# Side-chain swaps in a minibinder against a primase C-terminal 1 domain-containing protein

The target was the primase C-terminal 1 domain-containing protein from Enterobacterales.

Target sequence: MDKRALDYFNTHLPYKPYCTDDLHVGLRILPQAQALLKRYIQPNPPHAMSVLAFDLDYQGGAIGWDDYNAPPFNISAMNRKNAHAHGFYCVKTAIRTAPDGSIKALKYAAAIERALCLKLNADPRYGGLICKNPNHADWQVTQWRAEPYTLDELADYVDLSASPAPIIDLNYGLCRNCTIFEKTRQWAYKAIKRGWPDLPQWFEACFDRALAYNLQFPAPLGENEVKAIARSISKWTYQRFNASEFSRIQAIRGAKGGRKANNWHEAGVLGGKISHGGGRPIVARSIEQLKPWEALGISRRMYYYRKQKGIL

Starting binder sequence: SEYEKLYEEYLRARDEALSSAYDDIDDDDEDPFTDEDNPAIRAFLKALAKLLLYSEEQKEKER

Co-folded model of the target and the binder:
């Protein structure tokens, strides 16, 4: 059997995907080797999108692409009991979602995802955080097309100019909320190391990024919910970025508490005070901080393992 | 509603996980959310799973 599509899926997984055998027992974040054994897995690393996943909540969803004249999936994973499926398009050039990524490319990919979701009659509420793992024997897996698509090839099947107005679904935003949160926080951990003058400017950066991620959905989250995600991420990443300095100051004074906590936040908001520690967090210091393995969608350990073996 | 209750629990657990994932980002190559020994991370993962499960169960009922 030609496994080129499955090989593409597997080589572009996150290093530590979200995964689970059963949501009733909870979610795990495990090394890739362990996560590959689970029934459900996160398909894309936070910094890159190589796979567009769709939830086909109807009988015969695995062949829904034919019924709706959409491009053949690269892979479908079908639940044998109800014939519902996840369908996957592998994208030849991963869409960068790290700080070095293009907002224009993100918006283009998001428009294609939205249009395909509508064309496939896929569930617009599906957030894409986890999917049926096509490596797992519980699913009936079909590889319809071996070659990854370019975005342009996918775009040829849809009319991007006729995209409907976004549907704001305040009552069913969770799956999209957690996807935006995951993508934004992972981006934020890297982006904050570039240094930022104050918390308001950092918040605006987080908000702009989260809004861009929100465009991927046919029914985007309401702007206030996106803002709340960005507010939470920006607050805690800004504070944590200087956590060693904050913890050292508290240890010297013998207590942690409200006495200086508000002053810490105000100093960070007013700028300059965050950088009083000598600029350590402003500049990426090494290959370890640049995290080239994230660009490849693999673990730090796997990156050095492949480098050591000469297989990159 | 049950959705609103689970969603509020998720939001609280998410903020607690962000707060308690207290590692120097500069010194750690790993995602602090992978620390399963941290009870706030475990609580976040459980709250997220409950909410995802609820969402799936509601879709089943709508059919």
């Amino acid at each position: 059997m030609d496994k080129r599509a499955l090989d593409y899926f597997n080589t572009h997984l996150p290093y530590k995907p979200y995964c689970t055998d059963d949501l009733h027992v909870g979610l795990r974040i495990l090394p890739q080797a362990q996560a590959l054994l689970k029934r459900y897995i996160q398909p894309n690393p936070p910094h890159a999108m190589s796979v567009l996943a769709f939830d086909l909540d109807y009988q015969g969803g695995a062949i829904g692409w034919d019924d709706y004249n959409a491009p053949p999936f690269n892979i479908s994973a079908m639940n044998r009991k109800n014939a519902h499926a996840h369908g996957f398009y592998c994208v030849k050039t991963a869409i960068r979602t790290a700080p070095d990524g293009s907002i224009k490319a993100l918006k283009y990919a998001a428009a294609i995802e939205r249009a395909l979701c509508l064309k496939l009659n896929a569930d617009p509420r599906y957030g894409g955080l986890i999917c049926k793992n096509p490596n797992h024997a519980d699913w009936q897996v079909t590889q319809w097309r071996a070659e990854p698509y370019t975005l342009d090839e996918l775009a040829d099947y849809v009319d991007l100019s006729a995209s409907p107005a976004p549907i704001i679904d305040l009552n069913y935003g969770l799956c999209r909320n957690c996807t935006i949160f995951e993508k934004t926080r992972q981006w934020a951990y890297k982006a904050i190391k570039r240094g930022w003058p104050d918390l308001p400017q950092w918040f605006e950066a987080c908000f702009d990024r989260a809004l861009a991620y929100n465009l991927q959905f046919p029914a985007p989250l309401g702007e206030n919910e996106v803002k709340a995600i960005a507010r939470s991420i920006s607050k805690w990443t800004y504070q944590r970025f200087n956590a060693s300095e904050f913890s050292r100051i508290q240890a010297i004074r013998g207590a942690k508490g409200g006495r200086k906590a508000n002053n810490w936040h105000e100093a960070g908001v007013l700028g300059g005070k965050i950088s009083h520690g000598g600029g350590r967090p402003i500049v990426a210091r090494s290959i370890e901080q640049l995290k080239p393995w994230e660009a490849l969608g693999i673990s730090r350990r796997m990156y050095y393992y492949r480098k050591q073996k000469g297989i990159l | 509603s049950e959705y609103e209750k689970l969603y509020e629990e998720y939001l609280r657990a998410r903020d607690e996980a962000l707060s308690s994932a207290y590692d120097d980002i500069d010194d750690d190559d790993e995602d602090p959310f992978t620390d399963e020994d941290n009870p706030a991370i475990r609580a976040f993962l459980k709250a997220l799973a409950k909410l995802l499960l609820y969402s799936e169960e509601q879709k089943e009922k709508e059919r």

All structures and outcomes here were predicted by a structural model, and although plausible, none was verified by experiment.

## 1. L18M and D29E

The first variant, L18M with D29E, performed about as well in silico as the starting design, which remained the template. Binder Leu18, in helix 1, lay against target Phe181, Ser232, Ile233 and Trp236. Methionine kept only the aromatic partners, apparently an acceptable fit for another hydrophobic side chain. In the binder's loop, Asp29 had no lasting partner, and Glu29 merely grazed target Arg300 and Arg301.

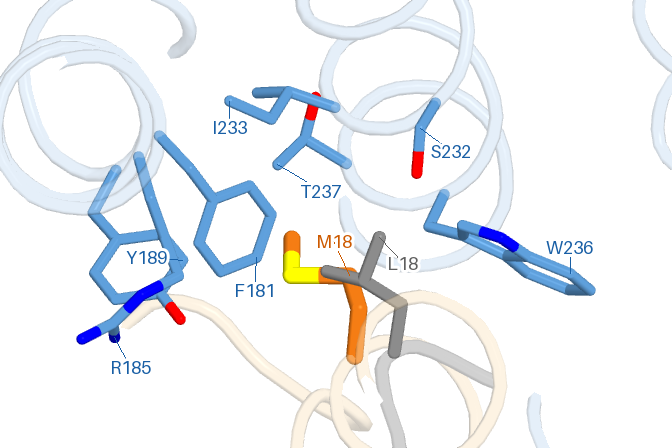
L18M near target Phe181, Ile233 and Trp236, with the old side chain gray, the new one orange and target residues blue. Only one of the repeated predictions is pictured each time, with dashes for its possible hydrogen bonds; the text follows the consensus of the predictions, so the two can differ.

## 2. D26W and F33W

Swapping in two loop tryptophans, D26W and F33W, made little difference in silico, and the template stayed. Binder position 26 lost its faint contact with target Lys193. Binder Phe33 had rested on target Phe181 and Arg185, whereas Trp33, in a shifted pose, met target Pro46 and Leu174 and made a backbone hydrogen bond to Tyr18. The new contacts may have offset those lost.

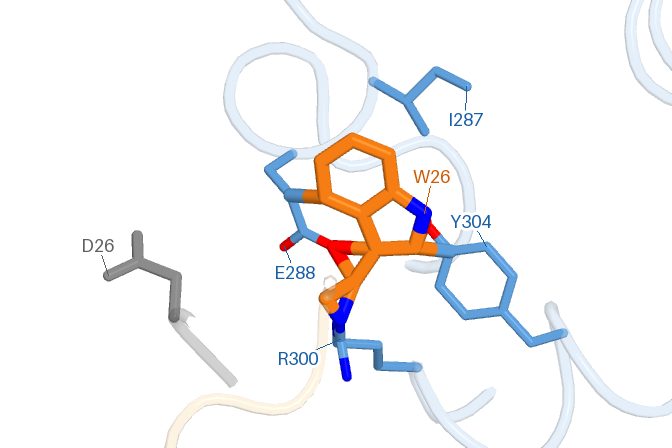
D26W near target Ile287, Glu288, Arg300 and Tyr304, with the old binder laid onto the new pose.

## 3. R14I and L52Y

The variant with R14I and L52Y underperformed the template in silico and was dropped. Binder Ile14 still touched target Phe181 but could not replace arginine's hydrogen bond to Asn177, and binder Tyr7 and Tyr10 lost theirs to that residue too. In helix 2, binder Tyr52 kept leucine's contacts with target Leu23 and Cys175 and added a hydrogen bond to the Ile130 backbone. The polar losses plausibly outweighed that gain.

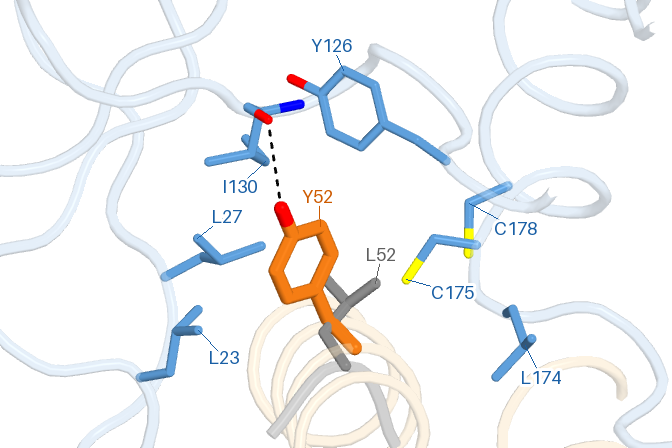
L52Y among target Leu23, Ile130 and Cys175.

## 4. D15P and D31Y

D15P with D31Y underperformed badly in silico and was discarded. Binder Asp15 had hydrogen-bonded to target Ser232, while proline only brushed Trp236 and, lacking an amide hydrogen, may have disturbed helix 1. In the loop, binder Tyr31 contacted target Tyr18 and Gln186 but gave up aspartate's salt bridge to Arg185. The pose moved, and either swap could have been responsible.

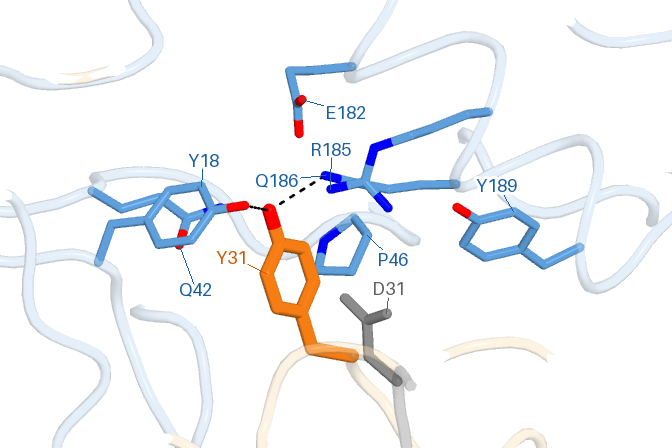
D31Y with target Tyr18, Glu182, Arg185 and Gln186.

## 5. S19R and D27E

With S19R and D27E, the variant outperformed the template in silico and replaced it. Binder Arg19 stayed against target Trp236 but lacked serine's backbone hydrogen bond to Arg240. A long cationic side chain can lie favorably along an indole ring, and binder Asp15 also gained a hydrogen bond to that tryptophan. Loop position 27, previously unengaged, just reached target Ile311. Better engagement of target Trp236 seemed the likelier explanation, though the swaps were not separated.

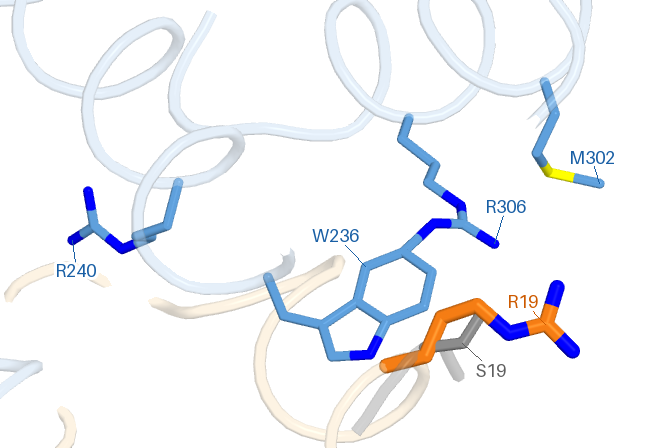
S19R beside target Trp236 and Arg240.

## 6. L18M and E36D

Pairing L18M with E36D roughly matched the new template in silico, so neither swap was adopted. Binder Met18 again lost target Ser232 but kept leucine's other neighbors. In the loop, binder Asp36 reproduced glutamate's salt bridge to target Arg28 and its hydrogen bond to the Ile29 backbone, so the shorter acid appeared to have enough reach.

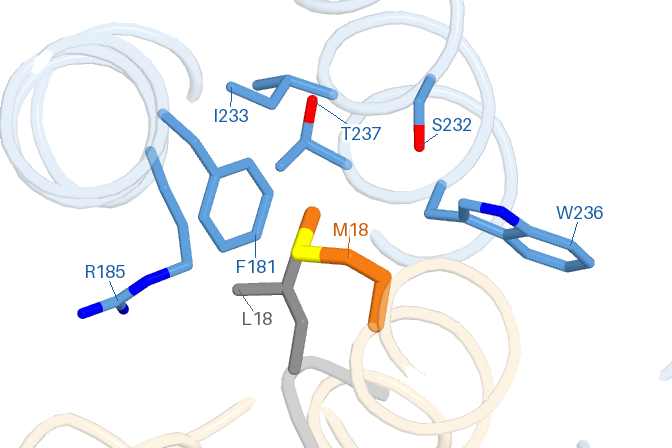
L18M among target Phe181, Arg185, Ile233 and Trp236.

## 7. Y3R and E36D

Y3R together with E36D underperformed by a wide margin in silico, leaving the template in place. Early in helix 1, binder Tyr3 had nestled against target Asn171, Tyr172 and Leu174, hydrogen-bonding to the Tyr172 backbone. Arginine instead sat beside target Arg125, bringing positive charges together. The binder repositioned, and its Tyr7 and Tyr10 lost their bonds to target Asn177. Because binder Asp36 kept its contacts and had been tolerated before, suspicion fell on Y3R.

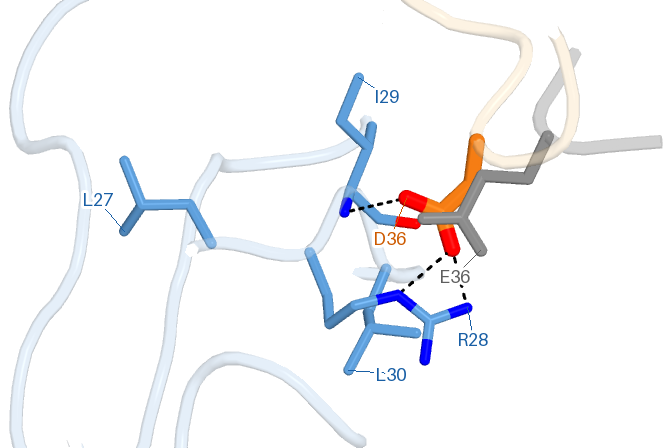
E36D alongside target Arg28 and Ile29.

## 8. L53T and E57H

Two helix 2 swaps, L53T and E57H, underperformed in silico and were not kept. Binder Leu53 had covered target Leu23 and His24, but the smaller, more polar threonine reached only His24. Binder His57 turned glutamate's glancing contact with that histidine into a hydrogen bond, which perhaps could not repay the lost hydrophobic contact.

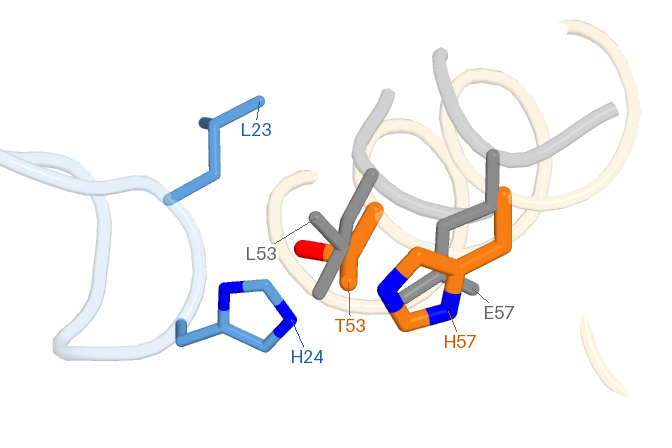
L53T and E57H opposite target Leu23 and His24.

## 9. I25A and E36D

The combination of I25A and E36D outperformed the template in silico and was carried forward in its place. The binder's loop residue Ile25 had leaned on target Tyr189 and Arg240, whereas alanine made a backbone hydrogen bond to Arg240. Binder Tyr22 gained contact with target Trp236 and lost its bond to Arg185, while binder Asp36 preserved the glutamate's interactions. The smaller alanine may have let the loop settle, although a contribution from E36D could not be excluded.

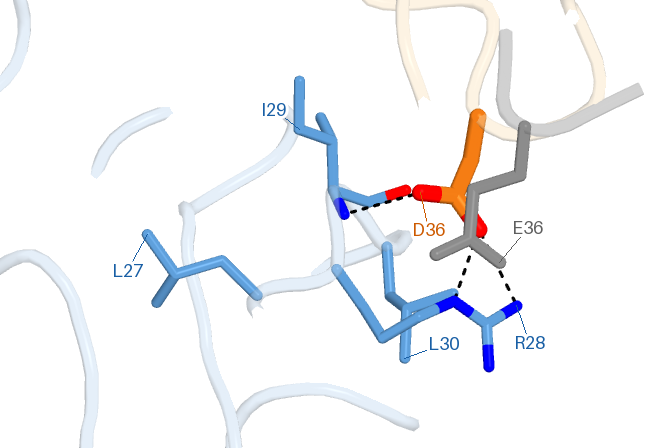
E36D next to target Leu27, Arg28, Ile29 and Leu30.

## 10. D24F and L51I

D24F plus L51I underperformed severely in silico, and the template held. Binder Asp24, at the end of helix 1, had no persistent partner, while phenylalanine found target Tyr305. In helix 2, binder Leu51 had touched target Leu174, but the beta-branched isoleucine did not. The pose changed, and binder Tyr22 lost contacts with target Trp236 and Arg240. Either a competing aromatic contact or a poorer helix fit could have displaced the binder.

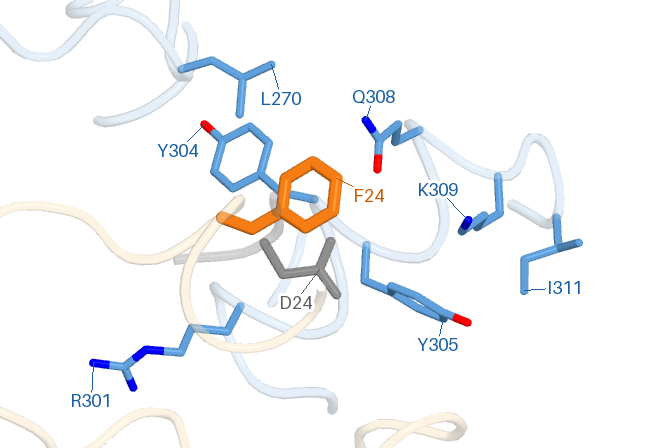
D24F near target Arg301, Tyr304 and Tyr305.

## 11. T34Q and I41V

The T34Q and I41V variant came out about level with the template in silico and was set aside. In the loop, binder Gln34 retained threonine's backbone hydrogen bond to target Lys16 and its contact with Ile29, though it no longer lay against the lysine. Binder position 41, in helix 2, only skimmed target Ile29 with either side chain, consistent with a peripheral role.

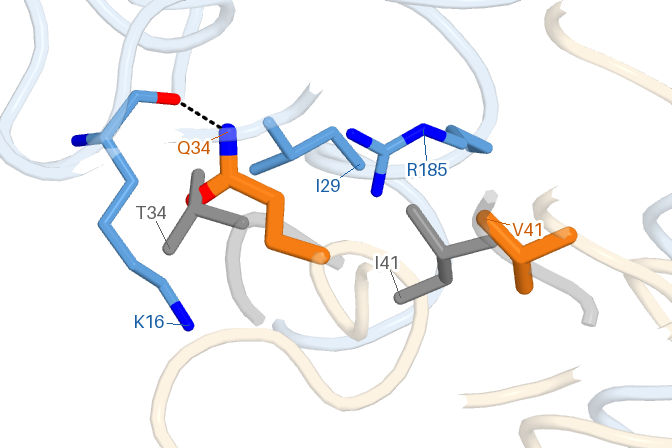
T34Q and I41V with target Lys16, Ile29 and Arg185.

## 12. D29N and E62D

Introducing D29N and E62D gave a variant that greatly underperformed in silico and was rejected. In this template, binder Asp29 made a backbone hydrogen bond to target Tyr189, which neutral asparagine lost. At the end of helix 2, binder Asp62 kept glutamate's salt bridge to target Arg125. The pose shifted, separating binder Asp15 and Tyr22 from target Trp236. The local contacts did not readily explain so large an effect.

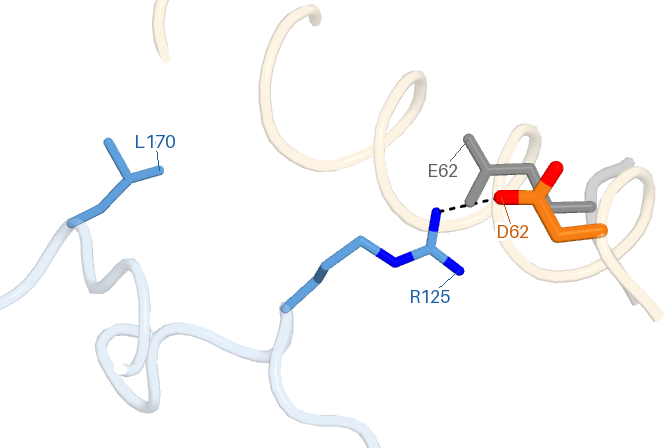
E62D near target Arg125 and Leu170.

## 13. Y22F and R42A

Y22F with R42A underperformed in silico, so the template was unchanged. In helix 1, binder Phe22 kept tyrosine's contacts with target Tyr189, Trp236 and Thr237 and its backbone bond to Arg240, and added packing against Arg240 and Phe241. In helix 2, binder Ala42 removed a positive charge close to target Arg28. Both changes looked favorable, so the contacts left this outcome unexplained.

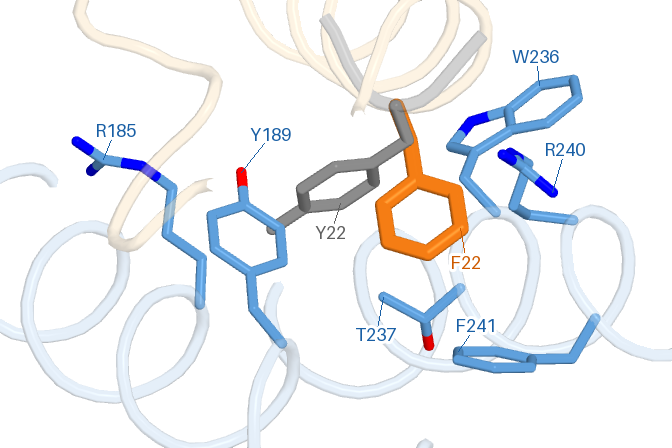
Y22F among target Tyr189, Trp236, Arg240 and Phe241.

## 14. R19S and E27D

Restoring two starting residues, through R19S and E27D, underperformed in silico, and the template kept Arg19 and Glu27. Binder Ser19 still touched target Trp236, but binder Asp15 lost both its packing and its hydrogen bond there. Binder position 27 lost a marginal contact with target Lys193. This mirrored variant 5 and suggested that the pair acted partly through binder Asp15.

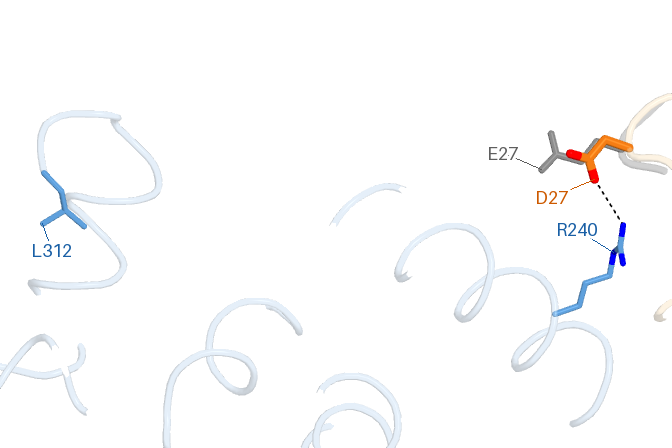
E27D with target Arg240 and Leu312.

## 15. Y7W and D29G

The variant carrying Y7W and D29G underperformed in silico and was not retained. In helix 1, binder Tyr7 had touched target Leu174 and hydrogen-bonded to Asn177 and Glu225. Tryptophan contacted all of these and target Tyr172, but without the hydroxyl it made neither bond. Binder Gly29 lost the backbone bond to target Tyr189, perhaps through added loop flexibility. Either loss could have mattered.

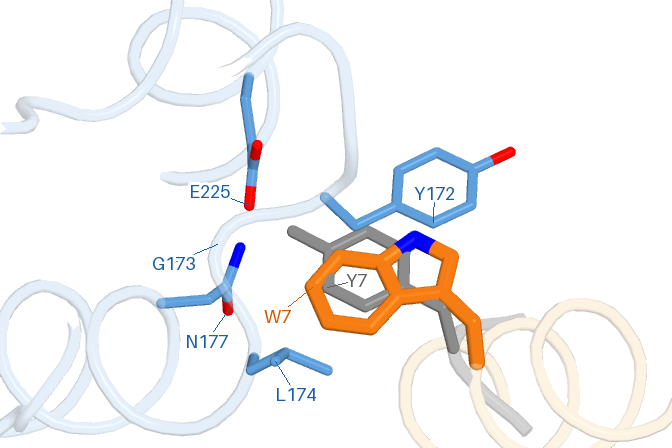
Y7W among target Tyr172, Leu174, Asn177 and Glu225.

## The final design and what the target wants

The best design was variant 9, carrying S19R, I25A, D27E and E36D. It far outperformed the starting design in silico, and its interface was predicted with confidence.

Final binder sequence: SEYEKLYEEYLRARDEALRSAYDDADEDDEDPFTDDDNPAIRAFLKALAKLLLYSEEQKEKER

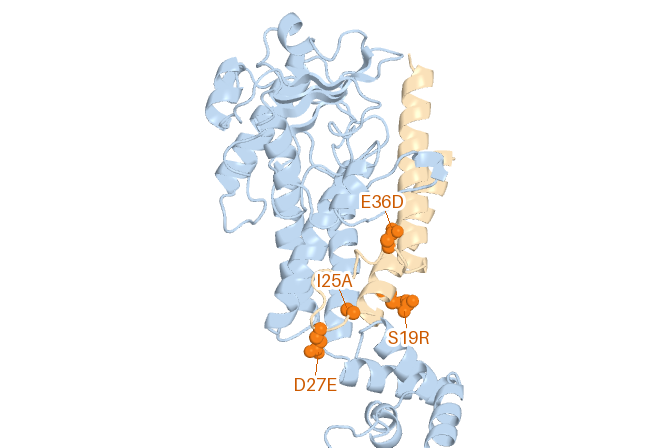
The final complex, with the target pale blue, the binder pale orange and the side chains that differ from the start as orange spheres.

Along helix 1, the predictions favored hydrogen-bonding side chains at binder Tyr7, Tyr10 and Arg14, all directed at target Asn177. Binder position 18 suited leucine or methionine against target Phe181 and Trp236, with binder Asp15, Arg19 and Tyr22 also gathered around that tryptophan.

In the loop, they favored a small Ala25, Glu27 in company with Arg19, and acids at binder positions 29, 31 and 36, the last two pairing with target Arg185 and Arg28. On helix 2, binder leucines 45, 48, 51, 52 and 53 covered the hydrophobic surface around target Leu23, Leu27 and Leu174. Binder Lys59 and Arg63 met the target's acidic patch around Asp57, and binder Glu62 paired with target Arg125.

With the caution that every swap came paired with another, the predictions disfavored proline within helix 1, arginine at binder position 3, beta-branched replacements for binder Leu51 or Leu53, and giving up hydrogen bonds to target Asn177 in exchange for more packing.